The target is an HTH cro/C1-type domain-containing protein from Chitinophagaceae; the sequence shown may be one domain of it.

Target sequence: MPRRKVIRPDIAINRIKGALADSGKTIGELEEHFGVAHSTVSYWVNNKIQPDVYTFYAIAEWLDIDIKDLFHSTKDKKHAAKKP

Starting binder, a minibinder of 84 residues: SKRIERLIKRTERTLRRASSPKDYERVSESAFELLDEEEELDEEEYEEILDFLQEFIRYELNKDFDKAIELLEEFKEILEEIAS

Modelled complex:
């Protein structure tokens, strides 16, 4: 059976971990706020999966920050990882 | 593997008698444990489980448990194929 592939760039897209630290919040507080498993947040902050855009918005509201601060700049190539 | 079989049983239990959001959260956590600990998954199998998790968590957060159940039925079939 053919299967549909999801294309995931091999780069760090979100900076949720940095935004939490900048706001004085912990990963545990994020878990409690959204009612999600610890591993869900761990995979988000390590860029193994991404929350949907509505969840990004909710995180930014909860942290009282601009939503763009949850992302690395696409104009700053220092954070891009390349595959061999 | 025994981890895949345990996750199949967890998924079946949830399909039969999920009564709270925590029942769905337990499936997510078990799937993450499989991704972290099972060295015998090939890349394709790993990505299939990761694709499930990304979509399933979206339905959990949106409280769309009818869709989450539909996805769990597909997930059970995926796991059974991996275990075969």
């Amino acid at each position: 059976m053919p299967r549909r592939k999801v294309i995931r760039p091999d780069i760090a897209i979100n900076r949720i971990k940095g935004a939490l630290a900048d706001s004085g919040k912990t990963i545990g507080e994020l878990e409690e706020h959204f009612g999600v498993a610890h591993s869900t947040v761990s995979y988000w902050v390590n860029n193994k999966i991404q929350p949907d855009v509505y969840t990004f918005y909710a995180i930014a509201e909860w942290l009282d920050i601009d939503i763009k601060d949850l992302f690395h700049s696409t104009k700053d190539k220092k954070h891009a990882a390349k595959k061999p | 593997s025994k981890r895949i079989e345990r996750l199949i049983k967890r998924t079946e239990r949830t399909l039969r008698r999920a009564s709270s959001p925590k029942d769905y959260e337990r499936v997510s956590e078990s799937a993450f444990e499989l991704l972290d600990e099972e060295e015998e998954l090939d890349e394709e199998e790993y990505e299939e489980i990761l694709d499930f998790l990304q979509e399933f968590i979206r339905y959990e957060l949106n409280k769309d448990f009818d869709k989450a159940i539909e996805l769990l039925e597909e997930f059970k079939e995926i796991l059974e194929e991996i275990a075969s």

Every structure, contact and ranking below is computed, not measured in a laboratory.

## Trial 1: E29Y

What happens when Glu29, on the binder's helix 2, becomes tyrosine in the starting design, which serves as the first reference?

The variant is far less likely to bind, by the model, and the starting design stays the reference. Glu29 only grazes the target's Ala37 and His38, so little contact is at stake. With Tyr29 in place, however, the model no longer finds a placement of the binder that it trusts. A likely reason is size: tyrosine is a bulky aromatic where a slimmer, charged side chain had been.

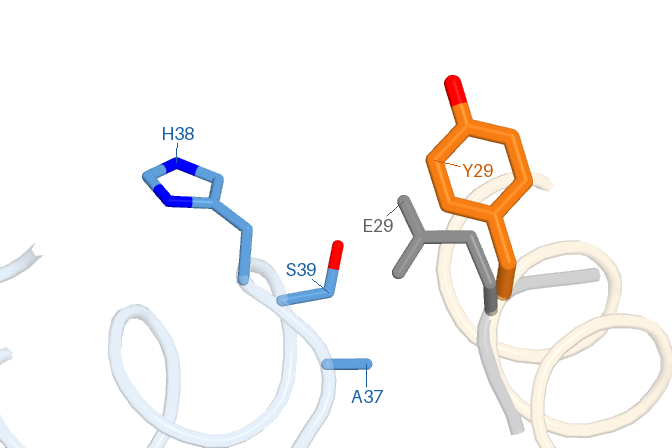
E29Y laid onto the earlier design's pose, with the old side chain in gray, the new one in orange and the target's Ala37, His38 and Ser39 in blue. Only one of the repeated predictions is pictured each time, with dashes for its possible hydrogen bonds; the discussion ignores those that don't recur across predictions.

## Trial 2: D51I and I57Y

Two substitutions on helix 3 come together here: D51I and I57Y. How does the pair compare with the reference?

It is inferior by the score, and the reference is unchanged. In the reference, the binder's Asp51 forms a salt bridge with the target's Arg8 and touches Val6, while the binder's Ile57 rests against the target's Thr40. Neither new side chain has a reliable modelled position. Isoleucine carries no charge to pair with Arg8, which may contribute to the loss, but the trial cannot separate that from the effect of the larger Tyr57.

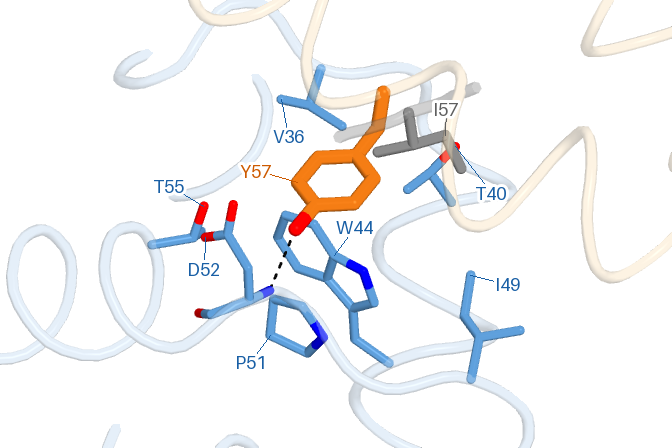
I57Y, with the target's Val36, Thr40, Trp44, Ile49, Pro51, Asp52 and Thr55.

## Trial 3: E29D and L50F

What if Glu29 is shortened to aspartate on helix 2 while Leu50, on helix 3, becomes phenylalanine?

This pair is predicted to destabilize the complex, so the starting design remains the reference. The binder's Leu50 had been nestled among the target's Arg8, Tyr43 and Ile49, whereas Glu29 had only marginal contact. The model gives no dependable pose for the variant. E29D keeps the negative charge, and L50F adds a larger, aromatic side chain to a more engaged position. That makes phenylalanine the likelier problem, though the two changes are not tested apart here.

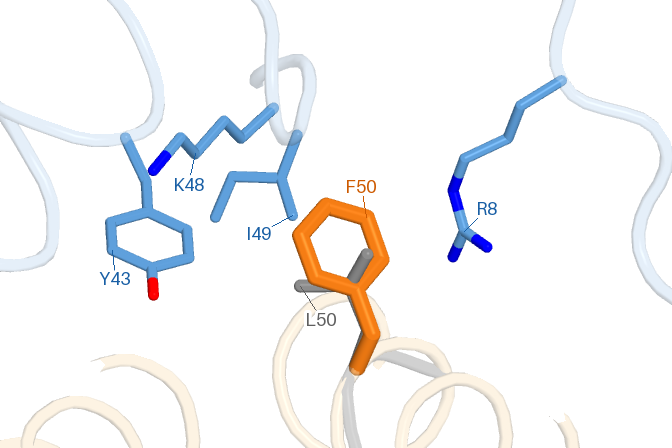
L50F laid onto the earlier design's pose, with the target's Arg8, Tyr43, Lys48 and Ile49.

## Trial 4: E29A and F32S

Both substitutions now fall on helix 2: E29A and F32S. Where does that leave the design?

Predicted affinity is lower, and the reference does not move. The binder's Phe32 covers a patch made of the target's Ser39, Thr40, Tyr43 and Ile49. Serine is small and polar, so it can offer much less hydrophobic surface there, which may be why the model loses confidence in the whole arrangement. E29A also removes a charge, and its share of the result is unknown.

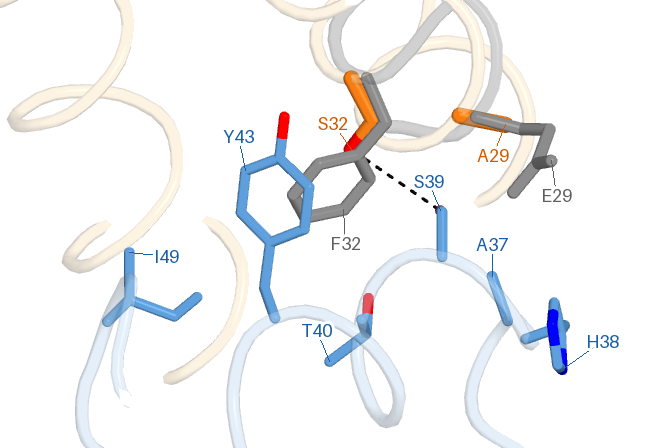
F32S and E29A, with the target's Ala37, His38, Ser39, Thr40, Tyr43 and Ile49.

## Trial 5: L35H

Leu35 lies on helix 2 and meets the target at a single residue, Tyr43. How does histidine fare in its place?

By the model, the variant is less likely to bind, and the starting design is kept. Leucine's contact with the target's Tyr43 is hydrophobic; histidine brings a ring that is more polar. No trustworthy pose emerges for the variant, so there are no new contacts to compare, and the old ones do not explain the drop.

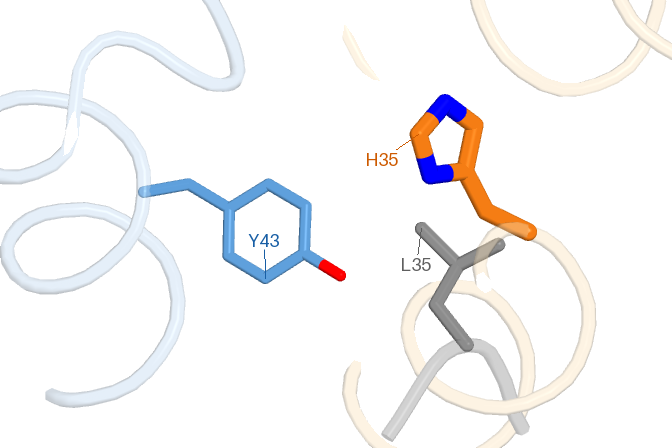
L35H, with the target's Tyr43.

## Trial 6: F32I and L71V

Here Phe32 on helix 2 becomes isoleucine, and Leu71 on helix 4 becomes valine. What does the combination do?

The modelled interface improves, and this double variant becomes the new reference. Ile32 still rests on the target's Ser39 and Tyr43, but gives up the contacts Phe32 had with Thr40 and Ile49. Val71 just reaches the target's Arg3, where Leu71 had no steady contact. Elsewhere, the binder's Gln54 now lies against the target's Gln50, Asn62 hydrogen-bonds to Asp52, and Glu74 forms a salt bridge with Arg3; Leu50 loses its contact with Ile49. A slightly shifted fit may account for the gain, but neither substitution can be credited alone.

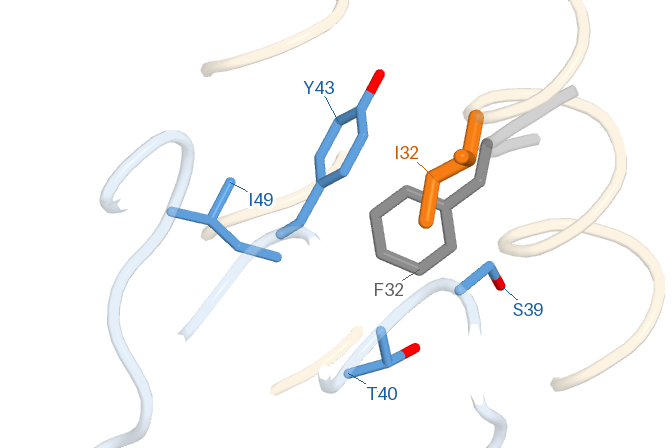
F32I, with the target's Ser39, Thr40, Tyr43 and Ile49.

## Trial 7: I32T

Threonine is close to isoleucine in size but carries a hydroxyl group. Can it replace Ile32 in the new reference?

The substitution is inferior by the score, so Ile32 stays. Thr32 touches the same two target residues, Ser39 and Tyr43. The binder's Leu53 gains contact with Tyr43, while Gln54 leaves the target's Gln50 and the Glu74 salt bridge with Arg3 disappears. Since the direct contacts look alike, the likeliest reason is that threonine's more polar surface suits this spot less well than a purely hydrophobic one.

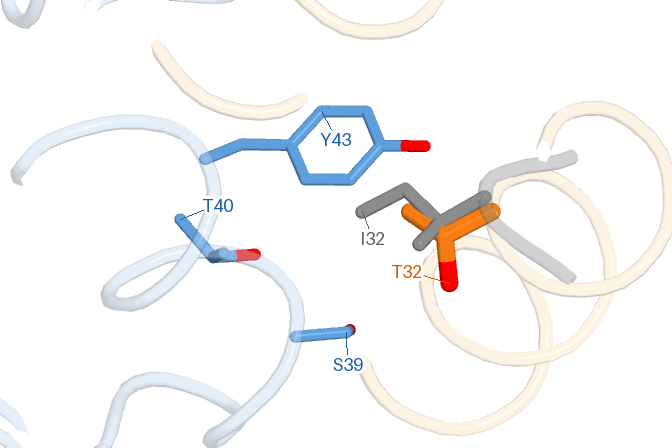
I32T, with the target's Ser39, Thr40 and Tyr43.

## Trial 8: R58N

Arg58, on helix 3, lies beside the target's Asp52. What follows from exchanging this long, positively charged side chain for the short, neutral one of asparagine?

R58N is predicted to stabilize the complex, and it is carried forward into the reference. Arg58 had packed against the target's Asp52 without a recorded salt bridge. Asn58 keeps that packing, and its side chain adds a hydrogen bond to the backbone of Asp52, a plausible source of the gain. The binder's Leu50 also picks up contact with the target's Lys48, while Glu74 loses its salt bridge with Arg3.

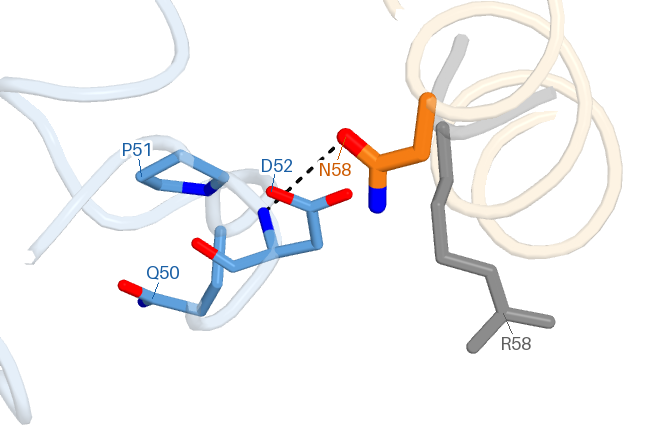
R58N, with the target's Gln50, Pro51 and Asp52.

## Trial 9: E29D

Glu29 now rests on the target's Ala37. Does shortening it to aspartate, with nothing else altered, change the picture?

Hardly: the predicted affinity is about level, and the reference keeps Glu29. Asp29 gives up the contact with Ala37 and hydrogen-bonds to the target's Ser39 instead. One modest contact replaces another, which may be why the score barely responds. The same substitution accompanied L50F in trial 3; its neutrality here adds to the suspicion that phenylalanine did the harm there, although the reference has changed since.

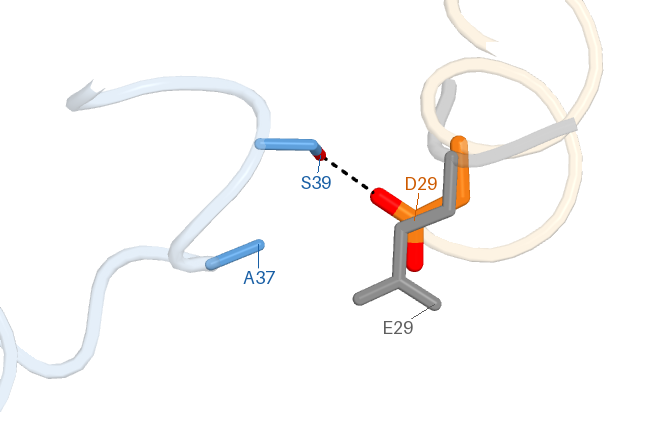
E29D, with the target's Ala37 and Ser39.

## Trial 10: Y24F and S84A

Tyr24 is on helix 2 and Ser84 is the binder's last residue. Each loses a hydroxyl group in this trial; what is the effect?

By the model, the variant is about as likely to bind as the reference, which is retained. Neither residue has steady contact with the target before or after the substitution. With no recorded contact altered, a flat result is unsurprising.

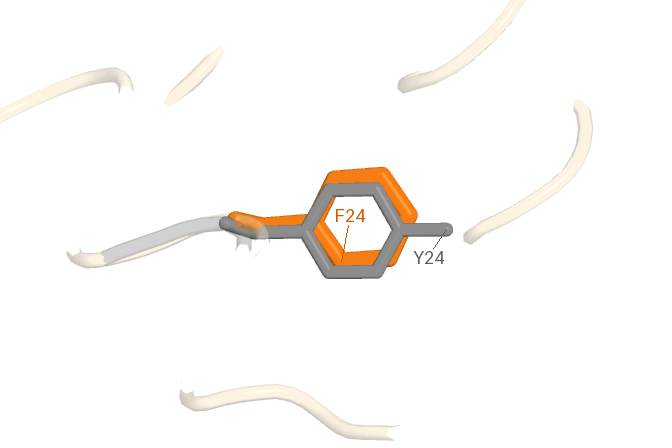
Y24F, with no target residue close enough to be drawn.

## Trial 11: L50A

How much of Leu50's side chain on helix 3 is needed? Alanine trims it to a single methyl group.

The modelled interface deteriorates, and Leu50 is kept. In the reference it packs against the target's Arg8, Tyr43 and Lys48. Ala50 merely brushes Arg8, Lys48 and Ile49, and its contact with Tyr43 is gone, probably because the side chain is too short to fill the space. The binder's Glu47 also loses its salt bridge with Arg8, and Glu29 its contact with Ala37. New contacts, Asn58 with the target's Pro51 and Glu74 with Arg3, do not make up the difference.

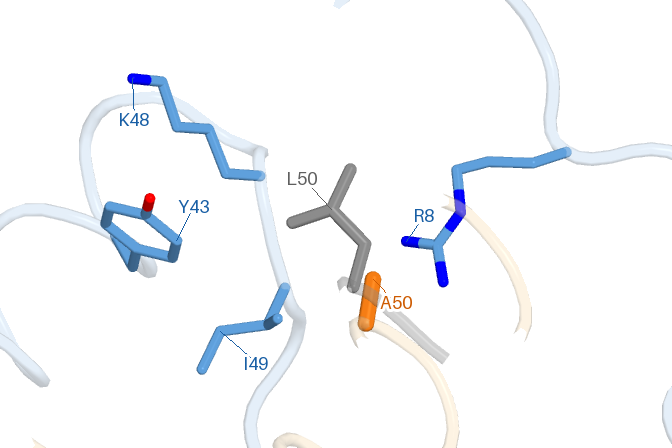
L50A, with the target's Arg8, Tyr43, Lys48 and Ile49.

## Trial 12: I32V and D36A

Two helix 2 positions change together: I32V shortens a hydrophobic side chain, and D36A removes an acidic one. How does the design respond?

The pair is far inferior by the score, and the reference stands. The binder's Ile32 had been resting on the target's Ser39 and Tyr43, while Asp36 both packed against Tyr43 and hydrogen-bonded to it. The variant has no pose the model can vouch for. Alanine cannot make a side-chain hydrogen bond, so losing the one to Tyr43 may weigh heavily, but I32V is not separated from it.

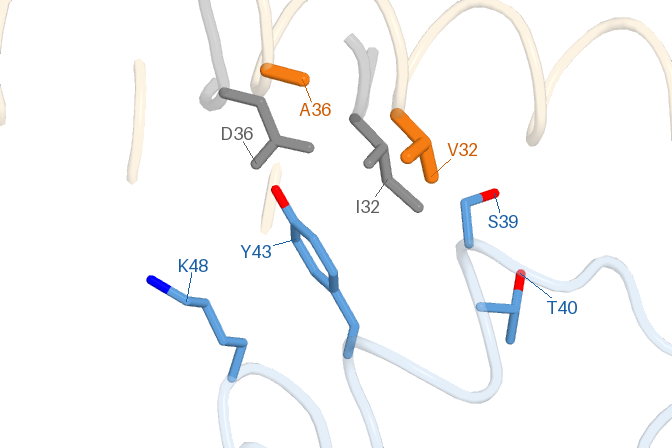
I32V and D36A, with the target's Ser39, Thr40, Tyr43 and Lys48.

## Trial 13: L35H and D42T

L35H returns, now on the reference carrying F32I, L71V and R58N, and accompanied by D42T in the loop between helices 2 and 3. What is the result this time?

Predicted affinity is higher, and both substitutions enter the reference. His35 still packs against the target's Tyr43 and now hydrogen-bonds to it as well, something leucine's side chain cannot do; that may be part of the gain. Residue 42 has no steady target contact in either form, and the binder's Leu50 loses its contact with Lys48. Why histidine fares better here than in trial 5 is not settled by the contacts: the surrounding design differs, and D42T was never tested alone.

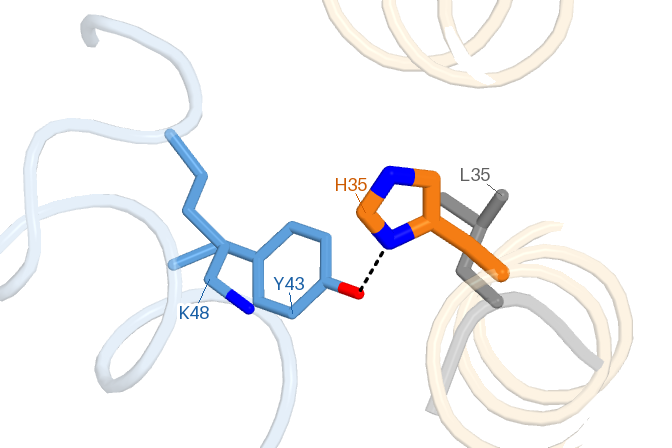
L35H, with the target's Tyr43 and Lys48.

## Trial 14: K2R and S84A

What do K2R, near the start of helix 1, and S84A, at the chain's end, do together?

They leave the score essentially unchanged, and the reference carries on without them. Both positions lack steady target contact throughout, and K2R preserves the positive charge. The binder's Asn58 gains contact with the target's Pro51, evidently without much consequence for the prediction.

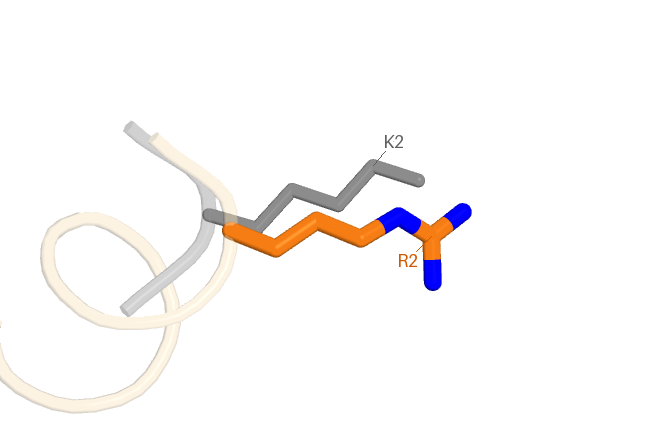
K2R, with no target residue close enough to be drawn.

## Trial 15: D64N

Asp64 sits in the loop between helices 3 and 4. Does neutralizing it matter?

The complex is predicted to be about as stable as before, so Asp64 remains in the reference. Neither Asp64 nor Asn64 steadily touches the target, which fits the muted response. Again Asn58 of the binder reaches the target's Pro51 with no clear benefit.

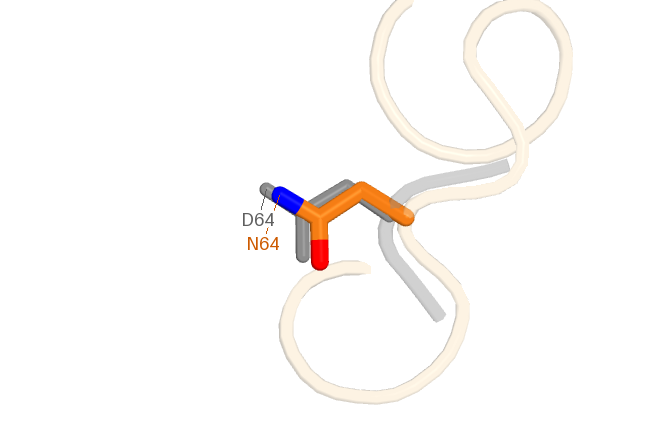
D64N, with no target residue close enough to be drawn.

## Trial 16: L50Y

Could a large aromatic side chain with a hydroxyl group serve at position 50 of helix 3?

L50Y makes the design far less likely to bind, by the model, and leucine is retained. Leu50 had packed on the target's Tyr43. Tyr50 leans on Arg8 and Ile49 instead, and the binder's Leu53 loses its own contact with Tyr43. The added bulk probably disturbs the fit around Tyr43; the new contact between Asn58 and Pro51 does not compensate.

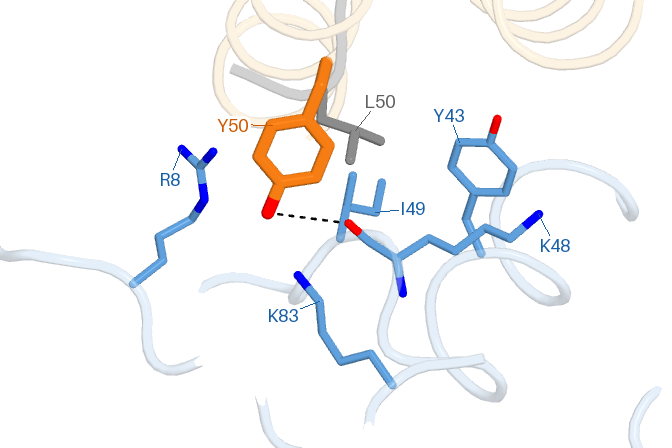
L50Y, with the target's Arg8, Tyr43, Lys48, Ile49 and Lys83.

## Trial 17: F56Y

Phe56 is on helix 3. What does adding a hydroxyl group to its ring do?

Very little: the score is about even, and the reference keeps Phe56. Neither version has a steady contact with the target, so the interface offers no reason to expect a large shift.

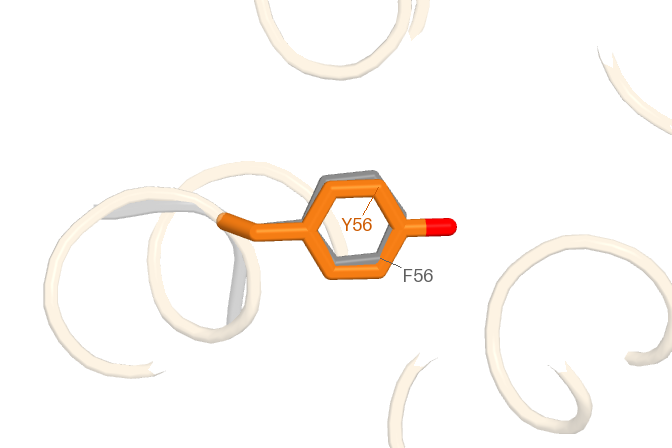
F56Y, with no target residue close enough to be drawn.

## Which design stands at the end?

The overall best is the reference from trial 13, which carries F32I, L35H, D42T, R58N and L71V. It is far superior to the starting design by the score, and its modelled interface is confident.

Final binder: SKRIERLIKRTERTLRRASSPKDYERVSESAIELHDEEEELTEEEYEEILDFLQEFINYELNKDFDKAIEVLEEFKEILEEIAS

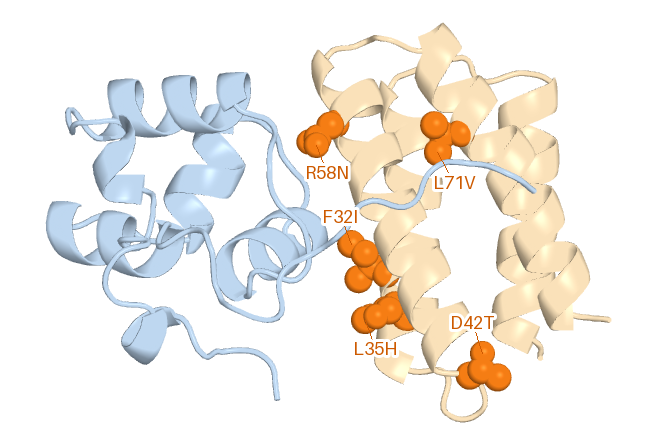
The whole final complex, with the target in pale blue, the binder in pale orange and the side chains that differ from the start as orange spheres.

## What does this target want from a binder?

The predictions favor a binder whose helices 2 and 3 close around the target's Tyr43. Position 50 wants a medium-sized hydrophobic side chain: leucine outscores alanine and tyrosine in single substitutions, and phenylalanine also fails, though alongside E29D. Position 32 favors isoleucine over the more polar threonine. Isoleucine's advantage over phenylalanine is less certain, because it arrived with L71V.

Beside Tyr43, histidine at position 35 looks useful in the later design but not in the original one, so it depends on its surroundings. Asp36 is worth keeping for its modelled hydrogen bond to Tyr43, though its removal was tested only together with I32V.

Near the target's Asp52, asparagine at position 58 is the best-supported polar choice, having improved the prediction on its own. Acidic side chains suit the target's basic residues: in the final model, Glu47 and Asp51 pair with Arg8, and Glu55 and Glu74 with Arg3. Of these, only Asp51 was altered, and never alone; the Glu74 pairing comes and goes without tracking the score.

What should be avoided is bulk at position 29, where tyrosine does great harm while aspartate is tolerated, and side chains that are too large or too small at position 50. Changes away from the interface, at positions 2, 24, 56, 64 and 84, barely move the prediction. An extra contact is no guarantee either: Asn58 touching Pro51 accompanies both neutral and losing variants.